Q: The target is a bacterial MIP18 family-like domain-containing protein, with this sequence: MTAEQVREALRDVLDPELGINVLDLGLVYAVDVQDGQVRVTMTMTSPACPLGESLTAEAEAAIRRSVPGVTAVTVELVWDPPWQPAMMSEATRTKLGWSS

The starting design is a 91-residue minibinder: SSELLAVMDEFFEEVMQSDGDDVAAVRRALRRVKRRVEERHDEKVRENFRILYTAVMIALIYKENGMIDAKGFAEKARESYRGARREAENQ

A model of the two together, with the target as the first chain:
């Protein structure tokens, strides 16, 4: 089991307002994998969004469903650094015309 | 493509009629038009419209987070609309 496998599972998790996966939005700050245990550190596009618990639950479910050998998953929401559009993947920024 | 262009023009007019300082009003306008498009048009129109919707929603979030002001939002929204319209004209 690798951090890359976990990141690929997270592509199934869509931001509920934008409909773009959390990886391409740059919402995933860290993925740590040790001994079948997965820890994800991620944020939301806005701290005012009430859907944080729902999104983290979806992320946990996606990892458990798609990554072999997972024994425990922790998804932690953090607010520092705050998200900004520059954190999106280059391909996503280009598709949306957000290149500066 | 004329159907998609009309959808984009309607979207932009409705969004720009809202007070750019009233984030909630702009968000309601964005969601209202998106719902209308989803109800009235096929998946090809909906998919192309979604790119514009998402770009403008991201600009609104950027304003909401204090990164740009109402003028900056309007500039980003117009830029996104013009780009999307050019692409739709090629379809």
């Amino acid at each position: 089991m690798t951090a890359e496998q976990v990141r690929e599972a997270l592509r199934d998790v869509l931001d509920p307002e934008l409909g773009i996966n959390v990886l391409d939005l740059g919402l995933v700050y860290a993925v740590d994998v040790q001994d079948g245990q997965v820890r994800v550190t991620m944020t939301m596009t806005s701290p005012a969004c009430p859907l944080g618990e729902s999104l983290t639950a979806e992320a946990e479910a996606a990892i458990r469903r798609s990554v072999p050998g997972v024994t425990a998953v922790t998804v932690e929401l953090v607010w520092d650094p705050p998200w900004q559009p520059a954190m999106m993947s280059e391909a996503t920024r280009t598709k949306l015309g957000w290149s500066s | 493509s004329s159907e998609l262009l009309a959808v984009m023009d309607e979207f932009f007019e409705e969004v720009m009629q809202s007070d750019g300082d009233d984030v909630a009003a702009v968000r309601r306008a964005l969601r209202r038009v998106k719902r209308r498009v989803e109800e009235r048009h096929d998946e090809k129109v909906r998919e192309n419209f979604r790119i514009l919707y998402t770009a403008v929603m991201i600009a609104l979030i950027y304003k909401e987070n204090g990164m740009i002001d109402a003028k900056g939002f309007a500039e980003k929204a117009r830029e996104s609309y013009r780009g999307a319209r050019r692409e739709a004209e090629n379809q």

Where do they meet?

A: All structures and binding outcomes here come from computation, not measurement. The site is mostly target loops, with a hydrophobic surface formed by Leu18, Ile20, Trp83, Met88 and Trp98, joined by Pro85 and Leu96 from helices. The target's Glu17, Thr45 and Ser46 offer polar partners.

The binder's third helix lays Thr54, Met57, Ile58, Ile61 and Tyr62 across this surface, and its Asn65 hydrogen-bonds to the backbone of target Thr45. From the second helix, Arg27 and Arg31 form salt bridges with target Glu17. Each candidate is built on and compared with the parent, meaning the best design so far.

Q: What does Ile58→Arg do in the binder?

A: Predicted binding is greatly reduced. Ile58 sits among the target's Leu18, Pro85, Met88 and Trp98, whereas the arginine candidate has no reliable modelled placement. Burying a charge among those nonpolar groups is probably too costly.

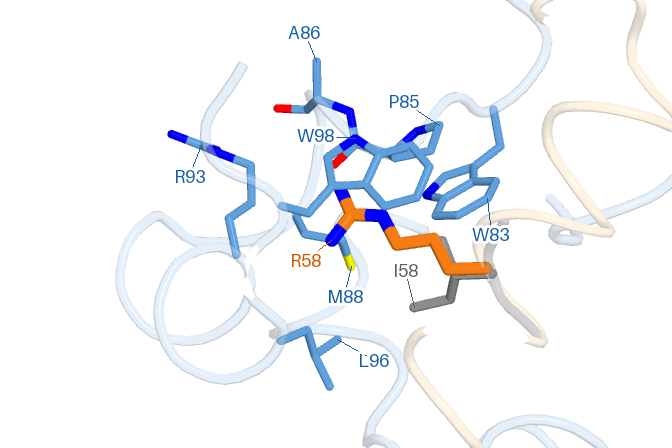
Ile58→Arg is overlaid on the parent's pose, with the old side chain gray, the new one orange, and target residues including Pro85, Met88 and Trp98 blue. Throughout, dashed lines are the polar contacts of just the one model drawn; some don't hold up in repeat predictions, and the text doesn't count them.

Q: And Ile58→Trp?

A: It underperforms in silico, and its position on the target is uncertain. Tryptophan is hydrophobic, but its rigid double ring is likely too bulky for the space isoleucine fills.

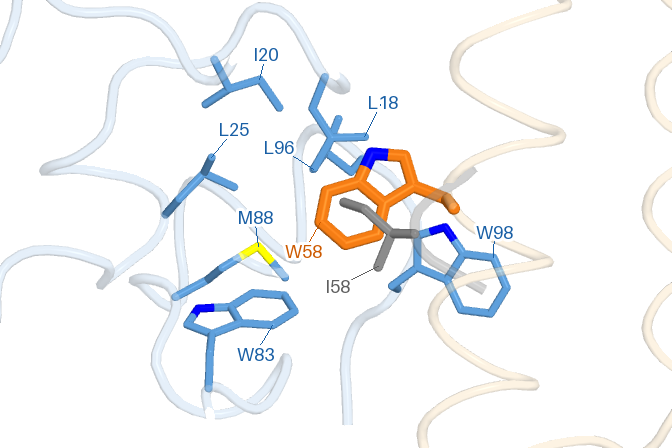
Ile58→Trp is shown with target Leu18, Trp83, Met88 and Trp98.

Q: How does Thr54→Tyr fare?

A: It is a far poorer predicted binder. The compact threonine rests against target Leu18, Ile20 and Leu96, and no dependable complex emerges with tyrosine. A large ring here may hold the third helix away from the surface.

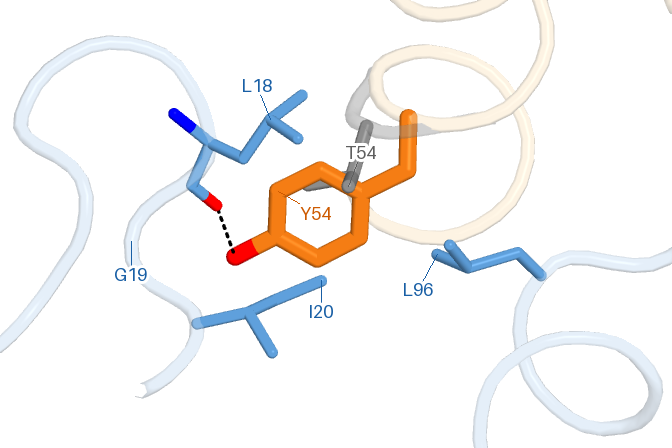
Thr54→Tyr appears beside target Leu18, Ile20 and Leu96.

Q: What about Ile61→Pro/Asn65→Tyr?

A: The predicted loss is large. In the parent, Ile61 touches target Leu18, Thr45 and Trp83, while Asn65 bonds to the Thr45 backbone. The candidate cannot be placed with confidence. Proline could distort the helix and tyrosine could forfeit the hydrogen bond, but their effects are not separated.

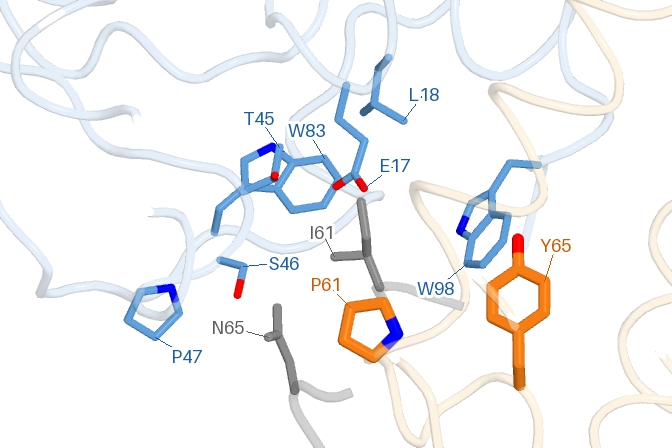
Ile61→Pro/Asn65→Tyr is overlaid on the parent's pose near target Leu18, Thr45 and Trp83.

Q: What happens with Ser80→Phe?

A: Predicted affinity increases, and this candidate becomes the parent. Ser80, on the fourth helix, has no consistent contact with the target, while phenylalanine reaches its Gly97 and Trp98. The ring plausibly extends the hydrophobic interface over surface that serine is too small to cover.

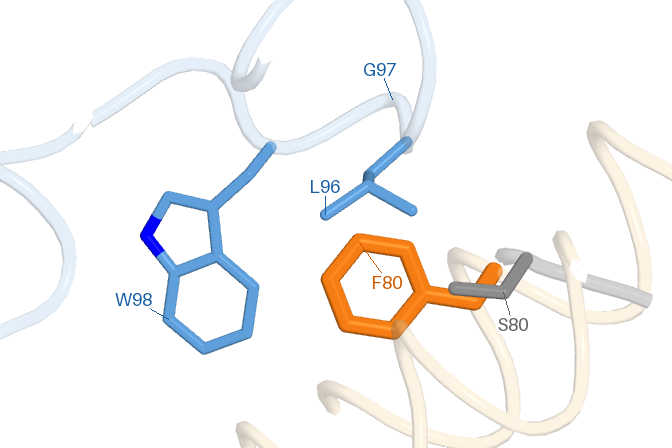
Ser80→Phe is drawn with target Leu96, Gly97 and Trp98.

Q: And Met57→Asn/Met67→Thr?

A: This pair underperforms badly in silico, with no trustworthy bound arrangement. Met57 lies against target Glu17 and Leu18 in the parent, whereas Met67, in a binder loop, has no regular partner. Losing methionine's nonpolar reach at 57 is the likelier cause, though neither mutation is seen alone.

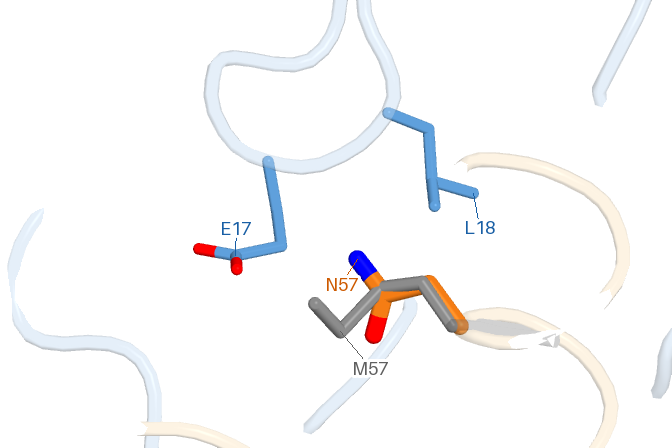
Met57→Asn is shown beside target Glu17 and Leu18.

Q: What comes of Glu10→Ser/Ala55→Ser?

A: Predicted binding is essentially unchanged, so the parent stays. Position 10, on the first helix, is outside the interface either way. Ala55 only grazes target Leu96 and Trp98, and serine adds a hydrogen bond to the Leu96 backbone. Meanwhile, binder Ala59 loses target Trp98, and binder Glu64 loses its hydrogen bond to target Ser46. These changes may cancel out.

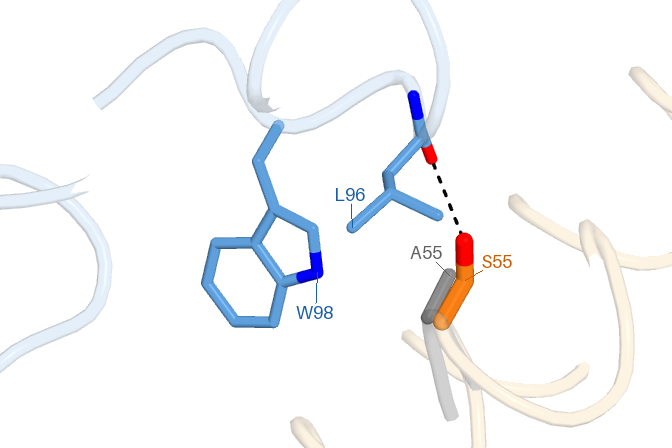
Ala55→Ser appears with target Leu96 and Trp98.

Q: How does Ile58→Leu/Ile61→Thr compare?

A: Predicted affinity decreases sharply. Leu58 keeps the target's Leu18, Met88 and Trp98, trading Pro85 for Trp83. Thr61 still meets target Thr45 and Trp83 but lets go of Leu18. Binder Met57 also loses Leu18, and Arg27 loses its salt bridge to target Glu17. The pair seems to loosen the hold on that whole loop, although the blame cannot be divided.

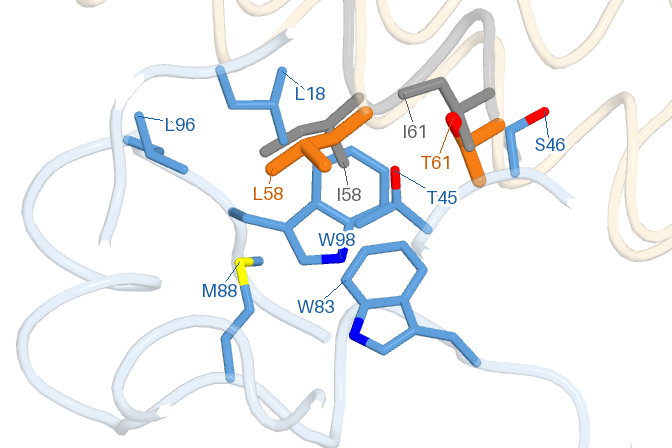
Ile58→Leu/Ile61→Thr is shown among target Leu18, Thr45, Trp83 and Trp98.

Q: What does Tyr62→Glu do?

A: It outperforms the parent in silico and is carried forward. Like tyrosine, glutamate lies against target Pro85 and Trp98. The binder's Met67 now settles onto target Gln84 and Pro85, while Thr54 loses target Leu18. Perhaps the slimmer side chain lets the binder loop approach, with its methylene groups preserving the packing and its charge remaining in water.

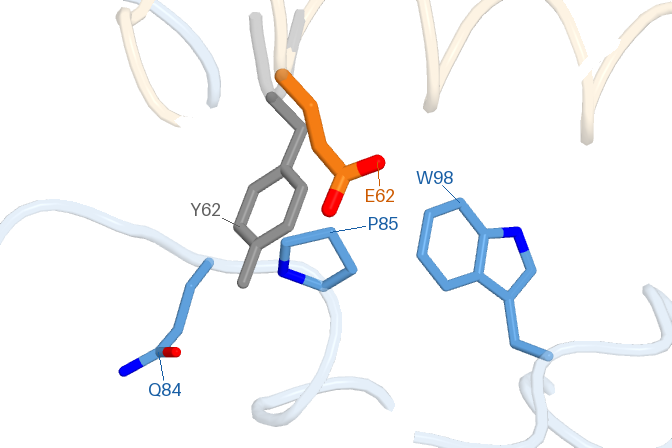
Tyr62→Glu is drawn beside target Gln84, Pro85 and Trp98.

Q: And Glu62→Leu/Met67→Phe?

A: That is a predicted loss. Leu62 retains target Pro85 and Trp98, but Phe67 meets target Pro82 in place of Gln84 and Pro85. Renewed contact between binder Phe80 and target Gly97 does not compensate. The shifted loop contact may be responsible, but so may the removal of the charge.

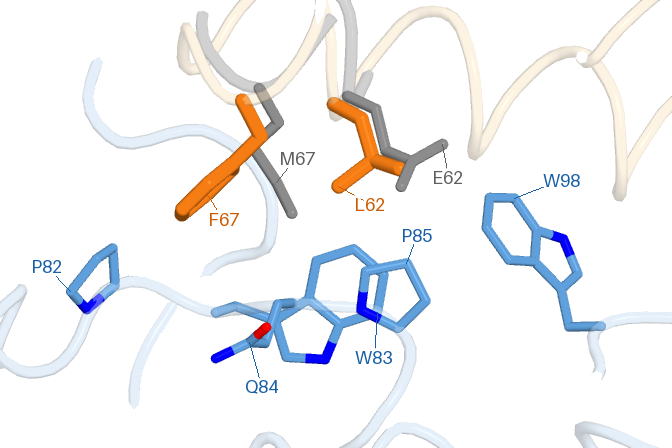
Glu62→Leu/Met67→Phe appears with target Pro82, Gln84, Pro85 and Trp98.

Q: What about Glu62→Asp?

A: Predicted binding is reduced. Aspartate touches target Pro85 but no longer Trp98, and binder Met67 leaves target Gln84 and Pro85, although Phe80 regains target Gly97. Since the charge is the same, glutamate's extra length appears to matter.

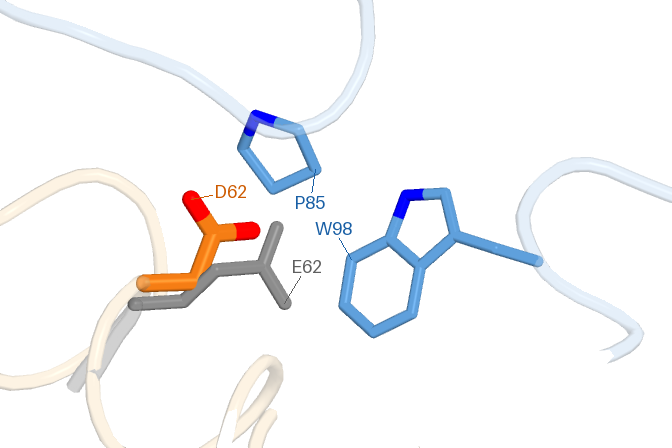
Glu62→Asp is shown with target Pro85 and Trp98.

Q: How does Ile58→Val fare?

A: Predicted affinity holds about level, and Ile58 is retained. Valine gives up target Met88 but keeps Leu18, Pro85 and Trp98. A slightly smaller branched hydrophobe apparently suffices where arginine and tryptophan are poorly tolerated.

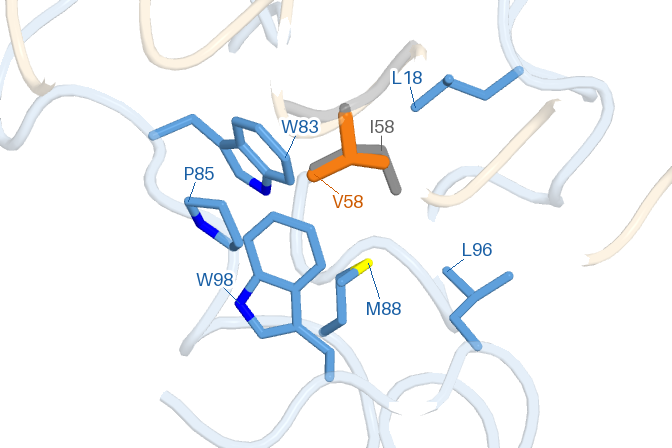
Ile58→Val is drawn among target Leu18, Pro85, Met88 and Trp98.

Q: What happens with Arg31→His?

A: It performs much like the parent in silico and is not adopted. The salt bridge to target Glu17 becomes a hydrogen bond. A polar partner seems adequate here, possibly because binder Arg27 still supplies a positive charge.

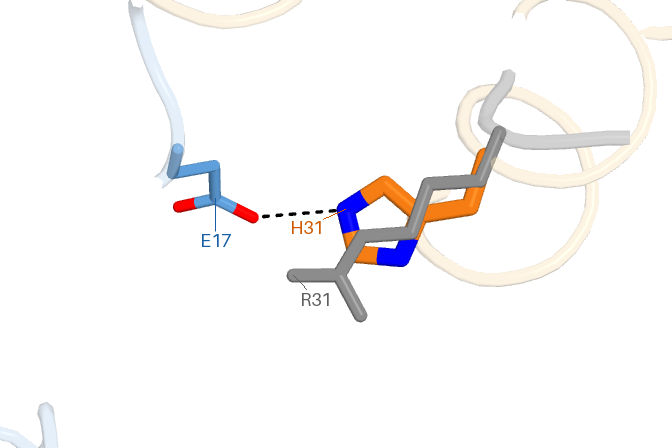
Arg31→His appears beside target Glu17.

Q: And Thr54→Ile/Phe80→Leu?

A: There is no clear predicted gain or loss, so the parent stands. Thr54 touches only target Leu96 in this parent, and isoleucine adds Leu18 and Ile20. Leu80 meets target Trp98 as phenylalanine does. Both mutations could be neutral, or extra packing at 54 could offset a smaller side chain at 80.

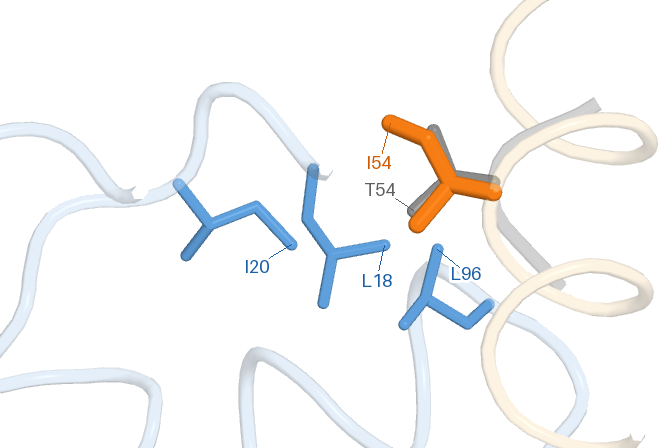
Thr54→Ile is shown with target Leu18, Ile20 and Leu96.

Q: What does Ile61→Val do?

A: It makes a poorer predicted binder. Ile61 spans target Leu18 and Thr45, whereas valine touches Thr45 and Trp83. Binder Met57 loses Leu18 too, though Thr54 picks up target Ile20. Isoleucine's additional carbon seems to help keep Leu18 seated against the helix.

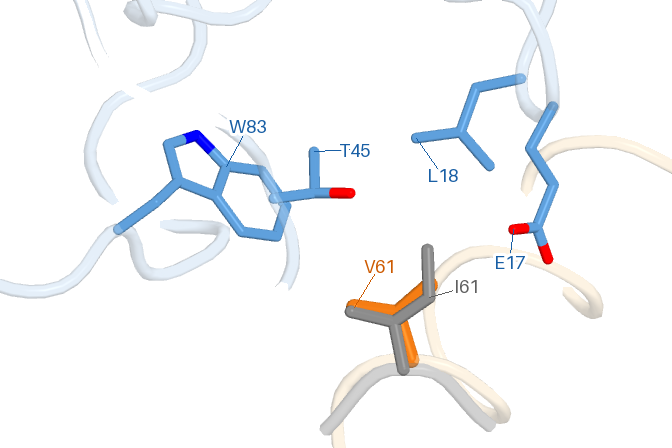
Ile61→Val is drawn near target Leu18, Thr45 and Trp83.

Q: And Ile61→Asn?

A: Predicted affinity decreases steeply. Asparagine hydrogen-bonds to target Thr45, but both it and Met57 are out of contact with target Leu18, and Arg27 no longer pairs with target Glu17. Binder Tyr53 gains a hydrogen bond to Glu17 and Thr54 reaches Leu18, yet these apparently cannot replace the lost packing and salt bridge.

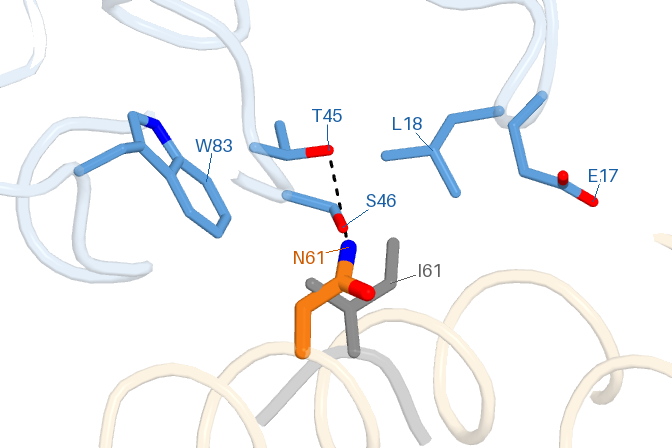
Ile61→Asn appears with target Glu17, Leu18 and Thr45.

Q: How does Arg31→His/Tyr53→Trp compare?

A: Predicted binding is improved, and both mutations enter the parent. His31 hydrogen-bonds to target Glu17 and also rests against it, replacing arginine's salt bridge. Trp53, on the third helix, merely brushes Glu17, as tyrosine does. Because Arg31→His alone is neutral, the gain seems to need Trp53, either by itself or together with histidine. Its sparse contacts do not explain why.

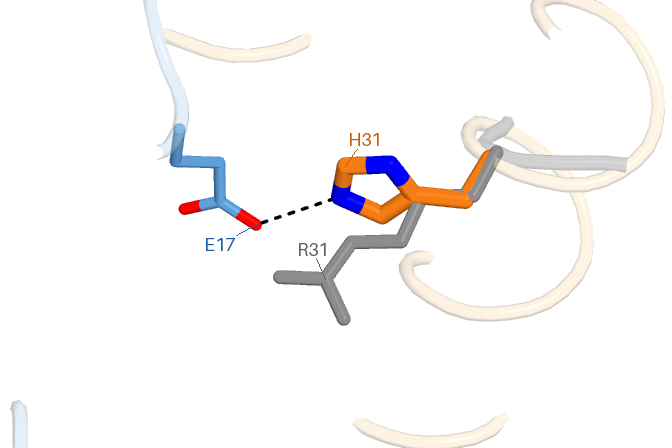
Arg31→His is drawn next to target Glu17.

Q: What about Ile61→Ser/Glu64→Arg?

A: The result is a large predicted loss. Ser61 loses target Leu18 and only skims Thr45 and Trp83. Arg64 keeps glutamate's hydrogen bond to target Ser46 and adds packing against Ser46 and Ala48. The other candidates at 61 point to serine as the main cost, though the charge reversal could contribute.

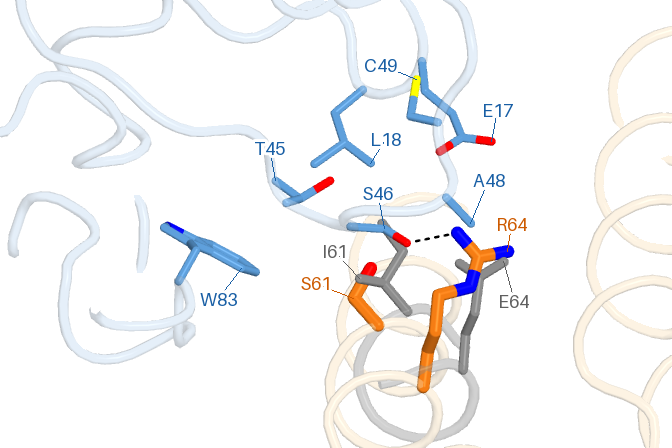
Ile61→Ser/Glu64→Arg is shown with target Leu18, Thr45, Ser46, Ala48 and Trp83.

Q: Which design ranks highest overall?

A: The one carrying Arg31→His/Tyr53→Trp/Tyr62→Glu/Ser80→Phe. It is a far better predicted binder than the start, and its interface is modelled with confidence.

Its sequence is: SSELLAVMDEFFEEVMQSDGDDVAAVRRALHRVKRRVEERHDEKVRENFRILWTAVMIALIEKENGMIDAKGFAEKAREFYRGARREAENQ

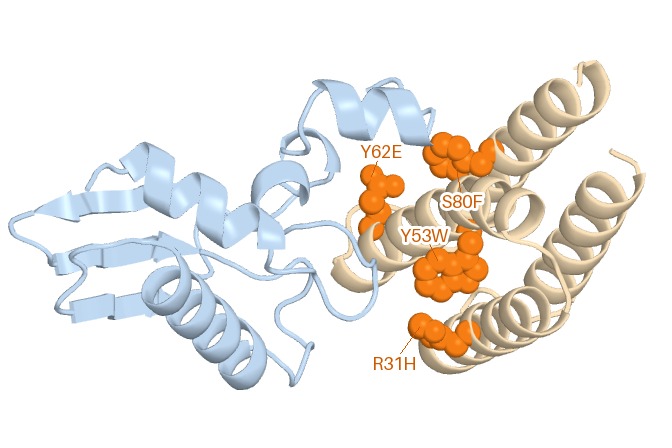
The whole complex shows the target in pale blue and the binder in pale orange, with side chains that differ from the start as orange spheres.

Q: What does this target want from a binder?

A: The predictions favor a helix with closely fitted hydrophobic side chains. Met57 and Ile61 cover target Leu18, and every candidate that replaces Ile61 underperforms in silico. Position 58 suits isoleucine or valine, facing target Leu18, Pro85 and Trp98. Position 54 takes threonine, or isoleucine at least when paired with Leu80.

Around that core, the predictions favor a sizeable hydrophobe such as phenylalanine at 80 to cover target Trp98, and glutamate at 62 with Met67 beside target Pro85. They also favor Trp53 alongside His31, which joins Arg27 in engaging target Glu17. The binder's Glu64 and Asn65 supply hydrogen bonds to target Ser46 and Thr45, though neither is varied alone.

They disfavor arginine at 58, bulky rings at 54 or 58, shorter or polar residues at 61, aspartate at 62, and probably proline within the third helix. In these models, an added hydrogen bond is no substitute for packing around the target's Leu18.